# Substitutions in a minibinder against a 4Fe-4S ferredoxin-type protein

The target was a 4Fe-4S ferredoxin-type domain-containing protein from Eubacteriales.

Target sequence: MRKLYFIPERCNGCLACEQVCRQKQSKTQSLFNSKAETPLAKPQIRVSGADGRYSVSVCQNCVHAACVEACMAGALSYSEAGHVSHDAKQCVSCYMCVMVCPFAAIAPQLTTGKAGKCQLCLDEEQPPCMIACSRKALFFGTAAEYEKEIEGDRLCIM

Starting minibinder sequence: SPYERIERVLERLQKNMSLKKLKRLLKLAERRLKERPDDEMYRYNYEMIKFFYEYFKKYGIKYQQ

Structure prediction before any mutation:
């Protein structure tokens, strides 16, 4: 199963990942026009932190997802690949999933009036947020591919 | 359309819910609202779950039988 991994040591807080995610979530999907939309689209990956210590709020695709258990409409479910899937057509906007996510990865998406979360852009060759990150702090791949990606970072001792 | 008809919502919920699950979610919503009593989203969530719990408690869930 491919997942989105975050490598905090590489992140510089530039927010490029948020900007391209917001652009993709917007109605116009235009760099300039998406910033003028009312309401403004919410990115499904969100960076927090300061002074070289950054984290992200993004869906972890939990094996026993609290959000799936909390969803009364069947809008949140497991895909065949094991990812947590959200079907906006089924969503009734009760937002219980927002309140139960331990990672703050689900939020109201005001452009749809539904819950929103990162769904890995699986219809793309690569996630736009990963492509936009000049520091390579976001990695999309299998656990084995991720371990290979960070091998050099682990070999750096003091 | 900005509003979904209640009949479609009820049909979807009947396919995916049990009274036991709705009661569990209602208890959780009550607890969350107590933690943030002035939060509009928590209140909305509580009122919505309570409405569906009371509705299905009174009229039954067709697809759980």
């Amino acid at each position: 199963m491919r997942k989105l991994y975050f490598i905090p040591e590489r992140c510089n807080g530039c927010l490029a990942c948020e900007q391209v995610c917001r652009q993709k979530q917007s109605k116009t999907q235009s760099l300039f026009n998406s910033k003028a939309e009312t309401p403004l689209a919410k990115p499904q990956i969100r960076v927090s932190g300061a002074d070289g210590r950054y984290s992200v709020s993004v869906c972890q695709n939990c094996v026993h997802a609290a959000c799936v258990e909390a969803c009364m409409a069947g809008a949140l479910s497991y895909s065949e690949a094991g990812h947590v899937s959200h079907d906006a057509k089924q969503c009734v906007s009760c937002y219980m999933c927002v309140m139960v996510c331990p990672f703050a990865a689900i939020a109201p998406q005001l452009t749809t009036g539904k819950a929103g979360k990162c769904q890995l852009c699986l219809d793309e060759e690569q996630p736009p947020c990963m492509i936009a990150c000049s520091r390579k702090a976001l990695f999309f791949g299998t656990a084995a591919e991720y371990e290979k990606e960070i091998e050099g970072d682990r070999l750096c001792i003091m | 359309s900005p509003y979904e008809r209640i009949e479609r919502v009820l049909e979807r919920l009947q396919k995916n819910m049990s009274l036991k699950k709705l009661k569990r979610l209602l208890k959780l919503a009550e607890r969350r609202l107590k933690e943030r009593p002035d939060d509009e989203m928590y209140r909305y969530n509580y009122e919505m779950i309570k409405f569906f719990y009371e509705y299905f408690k009174k009229y039954g869930i067709k697809y759980q039988q």

Nothing was measured in the laboratory; all structures and effects on binding were computational predictions.

## Design 1: Y42L

Compared with the starting design, Y42L was computed to be negative for binding. In helix 3 of the binder, Tyr42 had rested against target Met99, whereas the leucine variant could not be placed reliably on the target. Leucine is hydrophobic but shorter than tyrosine, so the reach or flat face of the aromatic ring may have mattered beside the methionine. The starting sequence remained the working design.

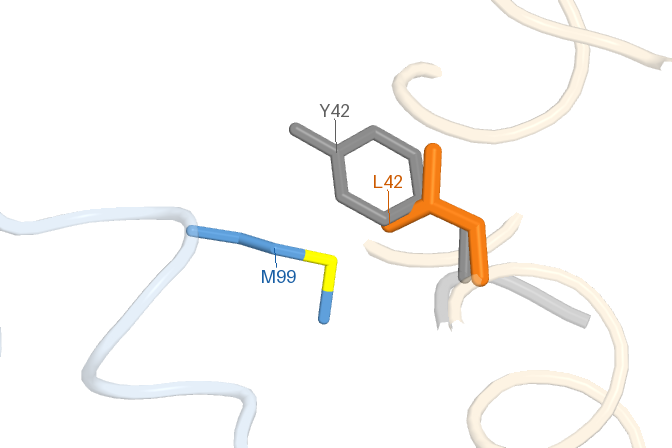
Y42L laid onto the earlier design's pose, with the old side chain in gray, the new one in orange and target Met99 in blue. In every panel, a dashed line is a polar contact in that particular model; the discussion ignores those that don't recur across predictions.

## Design 2: A29I

According to the structural model, A29I decreased binding to the target. Ala29, in binder helix 2, had only grazed target Met96, and with isoleucine there no dependable binding arrangement emerged. The light contact probably did not signal room for a larger, branched side chain. Alanine was retained.

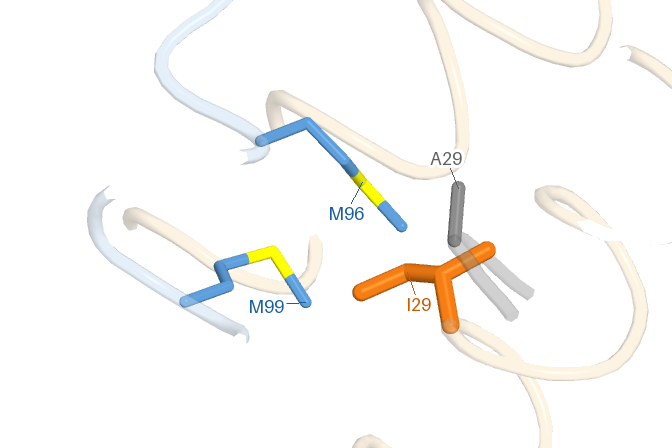
A29I shown with target Met96 and Met99.

## Design 3: V9I

Relative to the working design, V9I did essentially nothing to predicted binding. Val9, in binder helix 1, had made marginal contact with target Val92, and the extra carbon of isoleucine allowed fuller packing against that residue. Closer hydrophobic contact at this spot was apparently not enough to matter, and the substitution was not carried forward.

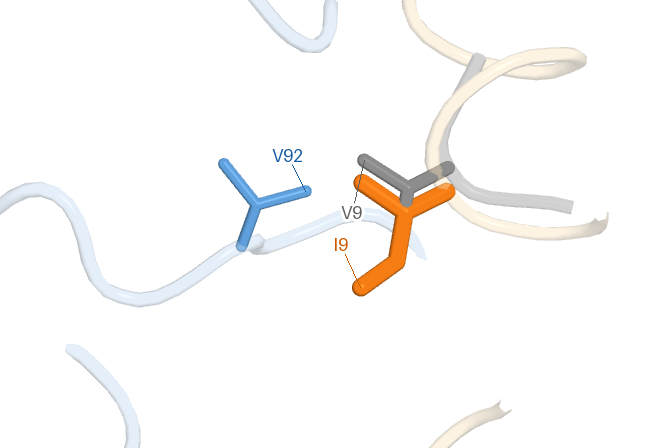
V9I shown with target Val92.

## Design 4: R32I+Y42L

With R32I+Y42L, the binder was predicted to hold the target less avidly. Binder Arg32 in helix 2 had brushed target Met99, and binder Tyr42 had lain firmly against it. The variant gave no trustworthy complex from which to read new contacts. Since Y42L had been unfavorable alone, the result showed only that R32I did not rescue it. Neither substitution was kept.

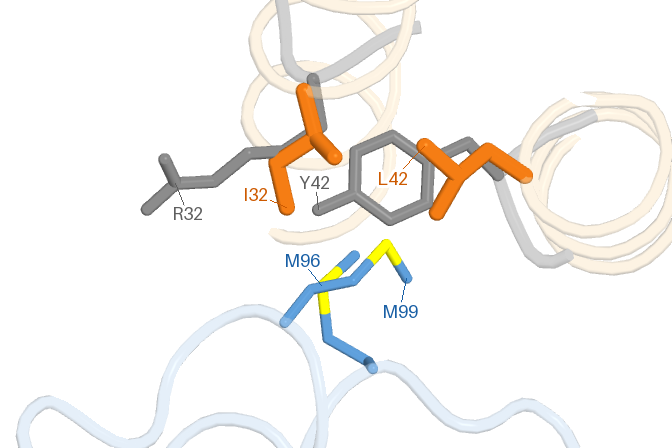
R32I+Y42L laid onto the earlier design's pose, with target Met96 and Met99.

## Design 5: L28I

As a result of L28I, predicted affinity toward the target was gained. Leu28, in binder helix 2, had contacted target Met96; isoleucine kept that contact and also reached target Val100. Elsewhere, binder Met41 gained packing with target Met99 and binder Ile49 with target Met96, while binder Tyr44 lost its packing with target Cys94.

The two isomers differ in where the side chain branches, so the benefit probably came from a better match in shape to this nonpolar part of the target. L28I entered the working design.

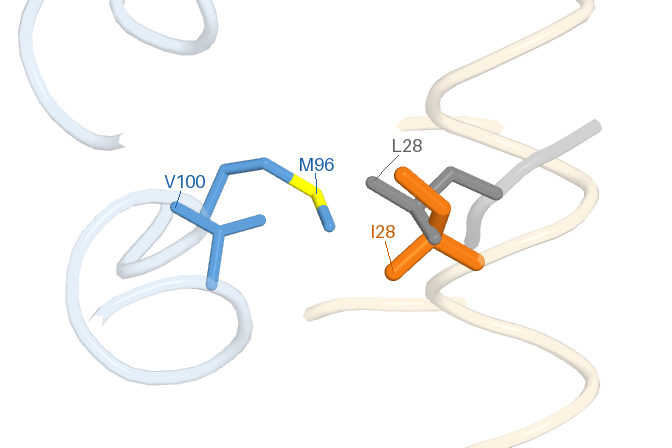
L28I shown with target Met96 and Val100.

## Design 6: K21H+N45L

In the predictions, K21H+N45L appeared to impair binding severely. Binder Lys21 in helix 2 had formed a hydrogen bond to the backbone of target Glu69. Binder Asn45 in helix 3 had formed one to the backbone of target Cys94 while lying against target Met96 and Met99. The variant could not be positioned with any certainty.

A leucine side chain cannot form hydrogen bonds, and histidine is shorter than lysine and usually uncharged. Either change could therefore have removed a polar anchor, but their effects were not separated. Both were discarded.

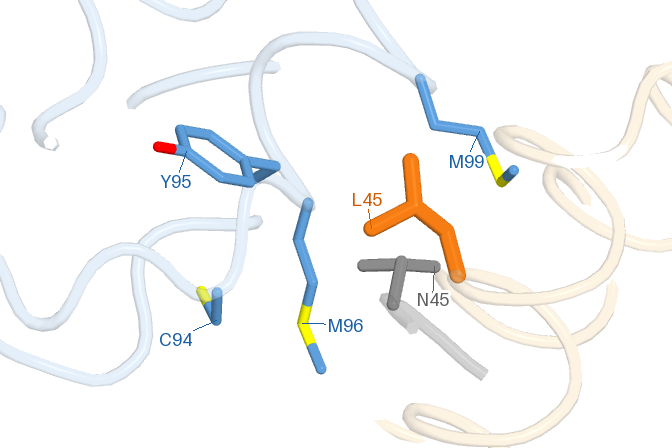
N45L shown with target Cys94, Tyr95, Met96 and Met99.

## Design 7: L13D+I49F

Against the working design, the computed effect of L13D+I49F on binding was negative. Leu13, in a binder loop, had covered target Met72 and Ala73, whereas aspartate made no lasting contact. In binder helix 3, Phe49 preserved the contacts of Ile49 with target Met72 and Met96 and added target Cys94.

Binder Ile6, Val9 and Tyr44 gained packing with target Val92, Ala73 and Cys94, respectively, but binder Asn16 and Ile28 lost theirs with target Ala73 and Met96. Placing a charge beside nonpolar surface was a plausible cost, although the bulk of phenylalanine could also have contributed. The pair was not adopted.

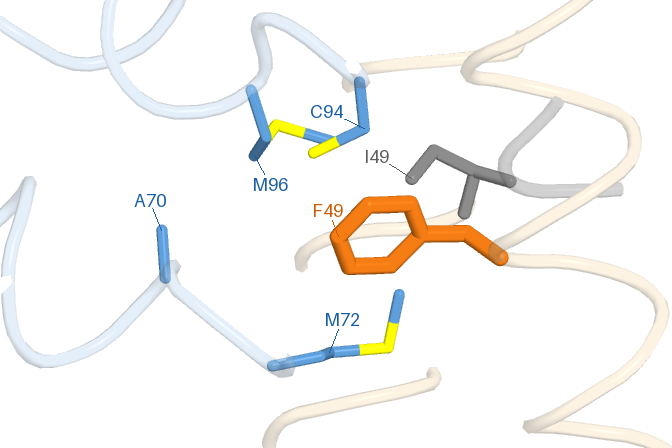
I49F shown with target Ala70, Met72, Cys94 and Met96.

## Design 8: A29I

The structural model indicated that A29I, now made in the presence of L28I, greatly decreased binding. In this working design, binder Ala29 sat snugly against target Met96, and the isoleucine variant again lacked a reliable bound structure. The penalty was larger than in design 2, consistent with closer packing having left even less room for added bulk. Alanine stayed in place.

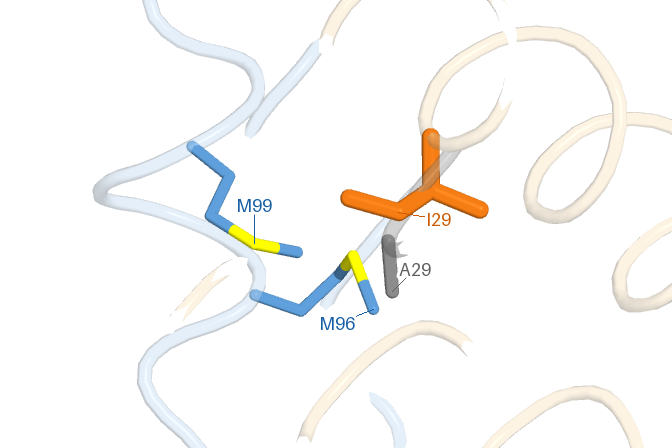
A29I beside target Met96 and Met99.

## Design 9: M41L

What M41L did to predicted binding, relative to the working design, was improve it. Met41, in binder helix 3, had touched target Tyr95, Val98, Met99 and Pro108, and leucine retained all of these except Val98. The contacts alone therefore did not explain the gain. One possibility is that leucine, with fewer rotatable bonds, gave up less freedom on settling against this hydrophobic surface. M41L was carried forward.

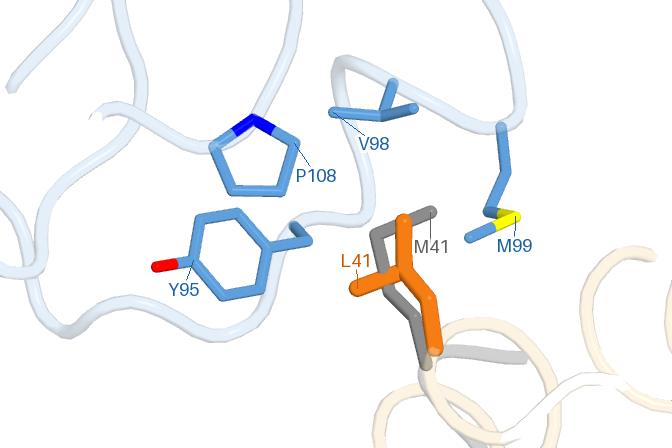
M41L shown with target Tyr95, Val98, Met99 and Pro108.

## Design 10: I49M

With I49M, the model suggested that the binder might well bind the target more avidly. Binder Ile49 in helix 3 had lain against target Met72, Cys94 and Met96, while methionine contacted only Met72 and Met96. No new contact accounted for the improvement. A flexible, unbranched chain may have fitted the target methionines more comfortably, and methionine generally suits a helix better than isoleucine does. I49M joined L28I and M41L in the working design.

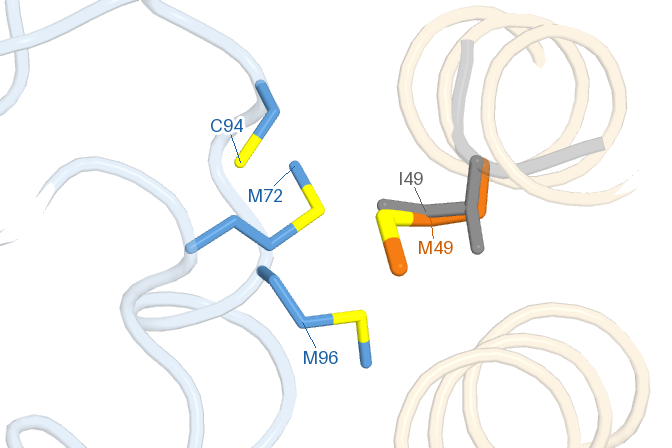
I49M shown with target Met72, Cys94 and Met96.

## Design 11: A29F+R32I

As a result of A29F+R32I, much of the predicted affinity was lost. In binder helix 2, Ala29 had nestled against target Met96, and Arg32 by now both leaned on target Met99 and hydrogen-bonded to its backbone. No credible complex was obtained for the variant.

Crowding by phenylalanine would agree with the A29I results, but isoleucine also could not have supplied the arginine's hydrogen bond. The loss could not be assigned to either substitution alone, and both were dropped.

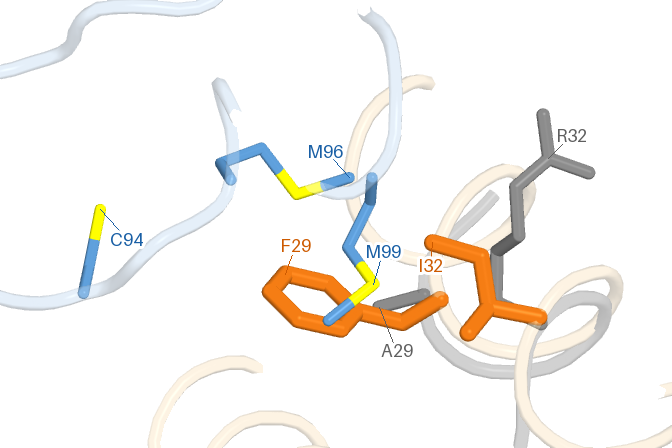
A29F+R32I laid onto the earlier design's pose, with target Cys94, Met96 and Met99.

## Design 12: S18T

S18T appeared to have no effect on modelled binding. Neither serine nor threonine at this binder loop position made persistent contact with the target. Binder Leu13 lost its packing with target Ala73, without evident cost. The outcome was consistent with an exchange of similar hydroxyl-bearing residues outside the contact surface, and the working design kept Ser18.

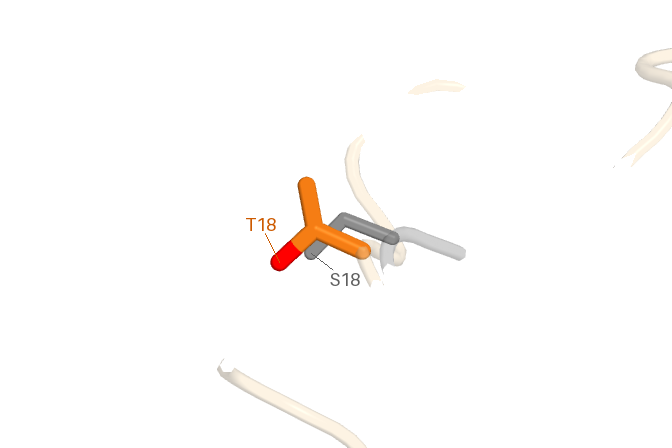
S18T, with no target residue close enough to be drawn.

## Design 13: L13I+L41D

Set against the working design, L13I+L41D was computed to be negative for binding. In the binder loop, Ile13 kept the contact of Leu13 with target Met72 but not that with Ala73. In binder helix 3, Leu41 had engaged target Tyr95, Met99 and Pro108, whereas aspartate only skimmed Met99 and Pro108. New packing of binder Asn16 with target Met72 and binder Lys21 with target Glu69 did not compensate.

A short, charged side chain probably suited this hydrophobic patch poorly, although a contribution from L13I could not be excluded. The working design was unchanged.

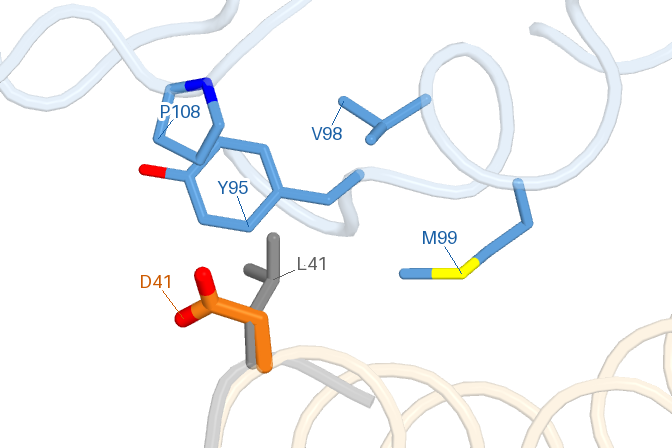
L41D shown with target Tyr95, Val98, Met99 and Pro108.

## Design 14: M17V+F52L

According to the structural model, M17V+F52L increased binding to the target. Binder Met17 in the loop and Phe52 in helix 3 had both contacted target Met72, and their smaller replacements still did. Binder Val9 now reached that methionine as well, while binder Leu13 lost contact with target Ala73. Binder Arg12 exchanged a hydrogen bond to the side chain of target Gln90 for one to the backbone of target Lys89, and came near the like charge of target Lys114.

Reducing bulk around target Met72 may have let the binder settle more favorably, but neither substitution was tested alone. Both entered the working design.

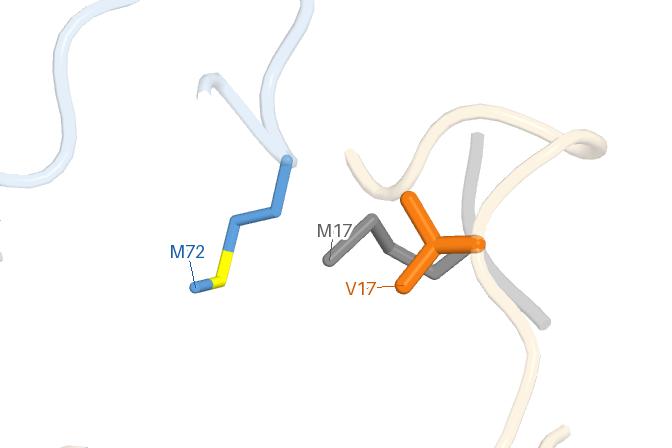
M17V shown with target Met72.

## Design 15: L13Y+V17A

The predicted effect of L13Y+V17A, relative to the working design, was to reduce binding. Both binder loop residues had rested on target Met72. Tyrosine kept that contact and extended to target Val92, but alanine scarcely reached the methionine. Target Met72 also lost contact with binder Val9 and gained it with binder Lys21. Binder Arg12 moved its hydrogen bond from the backbone to the side chain of target Gln90, met target Val92 and drew away from target Lys114.

Alanine may have left the methionine too exposed, or tyrosine may have displaced its neighbors. Neither substitution was retained.

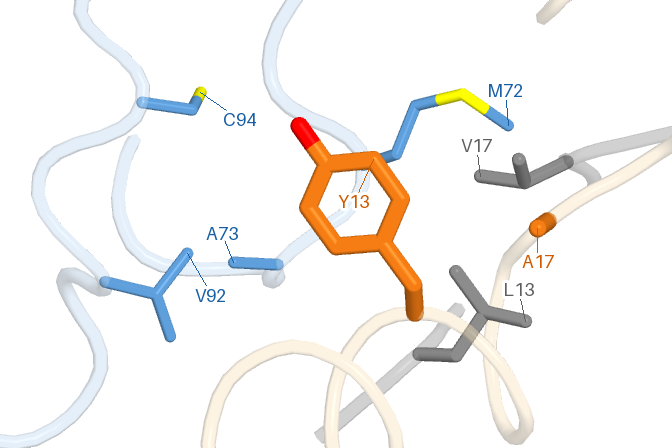
L13Y+V17A shown with target Met72, Ala73, Val92 and Cys94.

## Design 16: A29N

With A29N, the binder was expected to bind the target far less avidly. The methyl group of binder Ala29 had fitted against target Met96, and the asparagine variant had no well-defined placement on the target. A polar replacement had now fared poorly alongside the hydrophobic ones, which pointed to size as the likely common problem. Alanine was again retained.

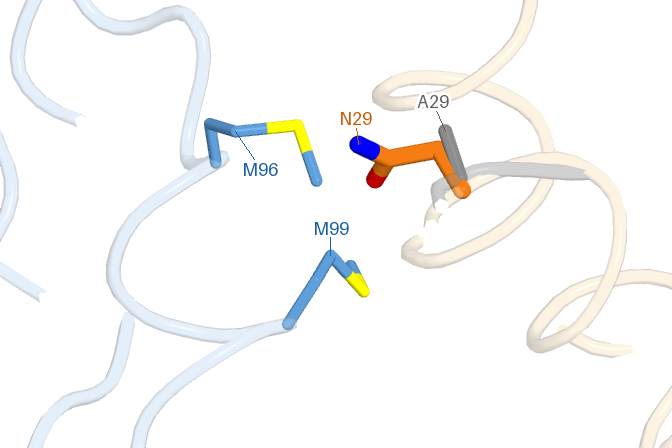
A29N laid onto the earlier design's pose, with target Met96 and Met99.

## Design 17: L25A

L25A resulted in a large loss of predicted affinity. Leu25, in binder helix 2, had bridged target Ala70 and Met96, whereas alanine reached only Met96 and the binder shifted on the target. Binder Arg12 lost its hydrogen bond to the backbone of target Lys89, its packing with target Gln90 and its proximity to target Lys114. These changes in another helix suggested that the leucine helped to set the orientation of the whole binder. L25A was rejected.

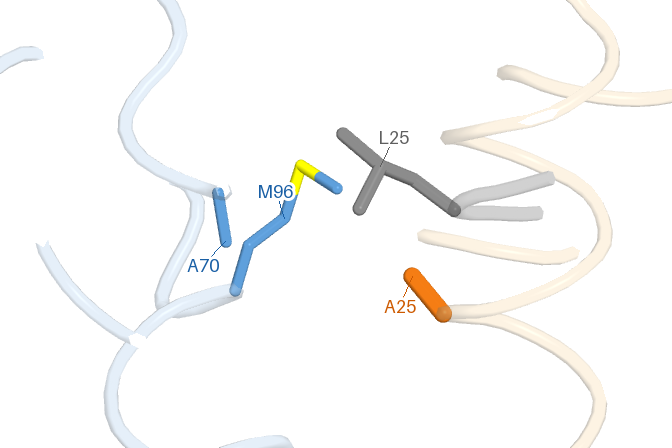
L25A shown with target Ala70 and Met96.

## Design 18: R8M

R8M appeared to leave predicted binding as it was. Arg8, in binder helix 1, had made glancing contact with target Val92. Methionine lay more fully against that residue, and binder Gln14 gained contact with target Met72. As with V9I, added hydrophobic packing at target Val92 brought no clear benefit, and the substitution was not kept.

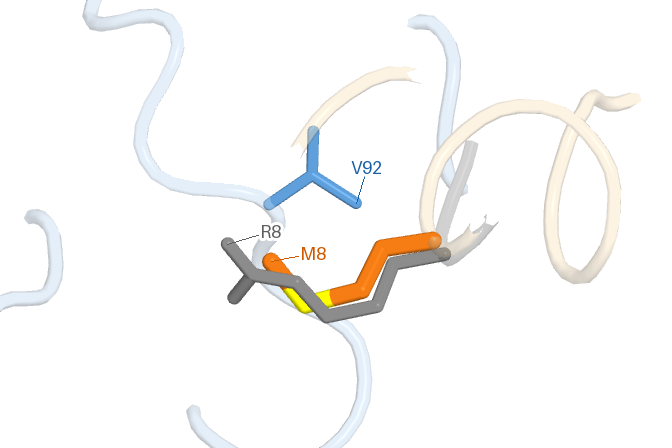
R8M shown with target Val92.

## Final design: M17V+L28I+M41L+I49M+F52L

The best overall was design 14, which combined the substitutions retained from designs 5, 9, 10 and 14. It was predicted to bind far better than the starting design, and its interface was modelled with confidence.

Final sequence: SPYERIERVLERLQKNVSLKKLKRLLKIAERRLKERPDDELYRYNYEMMKFLYEYFKKYGIKYQQ

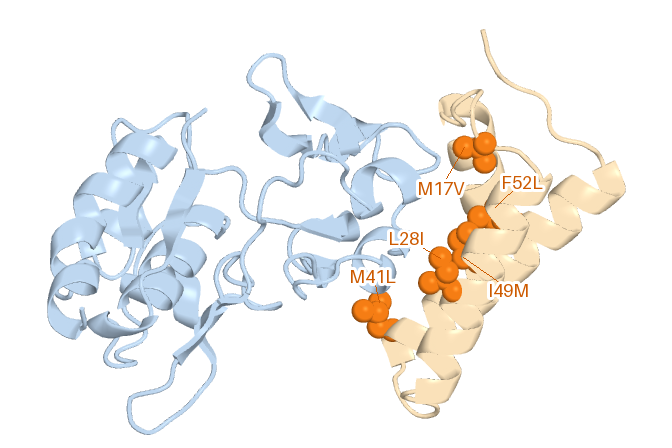
The whole final complex, with the target in pale blue, the binder in pale orange and the side chains that differ from the start as orange spheres.

## What the predictions favored for this target

The predictions favored closely fitted hydrophobic side chains around target Met72, Met96 and Met99. Target Met72 was surrounded by binder Val9, Leu13, Val17, Met49 and Leu52, with flexible methionine preferred to isoleucine at position 49 and the smaller Val17 and Leu52 favored as a pair. Target Met96 was met by binder Leu25, Ile28, Ala29 and Met49, where position 25 appeared to need the reach of leucine, 28 the shape of isoleucine and 29 a very small side chain. Around target Met99, the binder did best with leucine at 41 and aromatic tyrosine at 42.

Polar contacts in the favored design went mostly to the target backbone, including those from binder Asn45 to target Cys94, binder Tyr44 to target Ser93, and binder Arg12 to target Lys89, Gln90 and Cys91. Binder Lys21 and Arg24 formed salt bridges with target Glu69. None of these residues was changed alone, so their individual worth remained uncertain.

The predictions argued against enlarging binder Ala29, trimming Leu25 to alanine, exchanging Tyr42 for leucine, or making K21H and N45L together. Aspartate at binder position 13 or 41 also looked unfavorable, although only paired substitutions supported this. Extra packing at target Val92 offered little, and the predicted gains came instead from modest changes in the shape and size of hydrophobic residues already at the interface.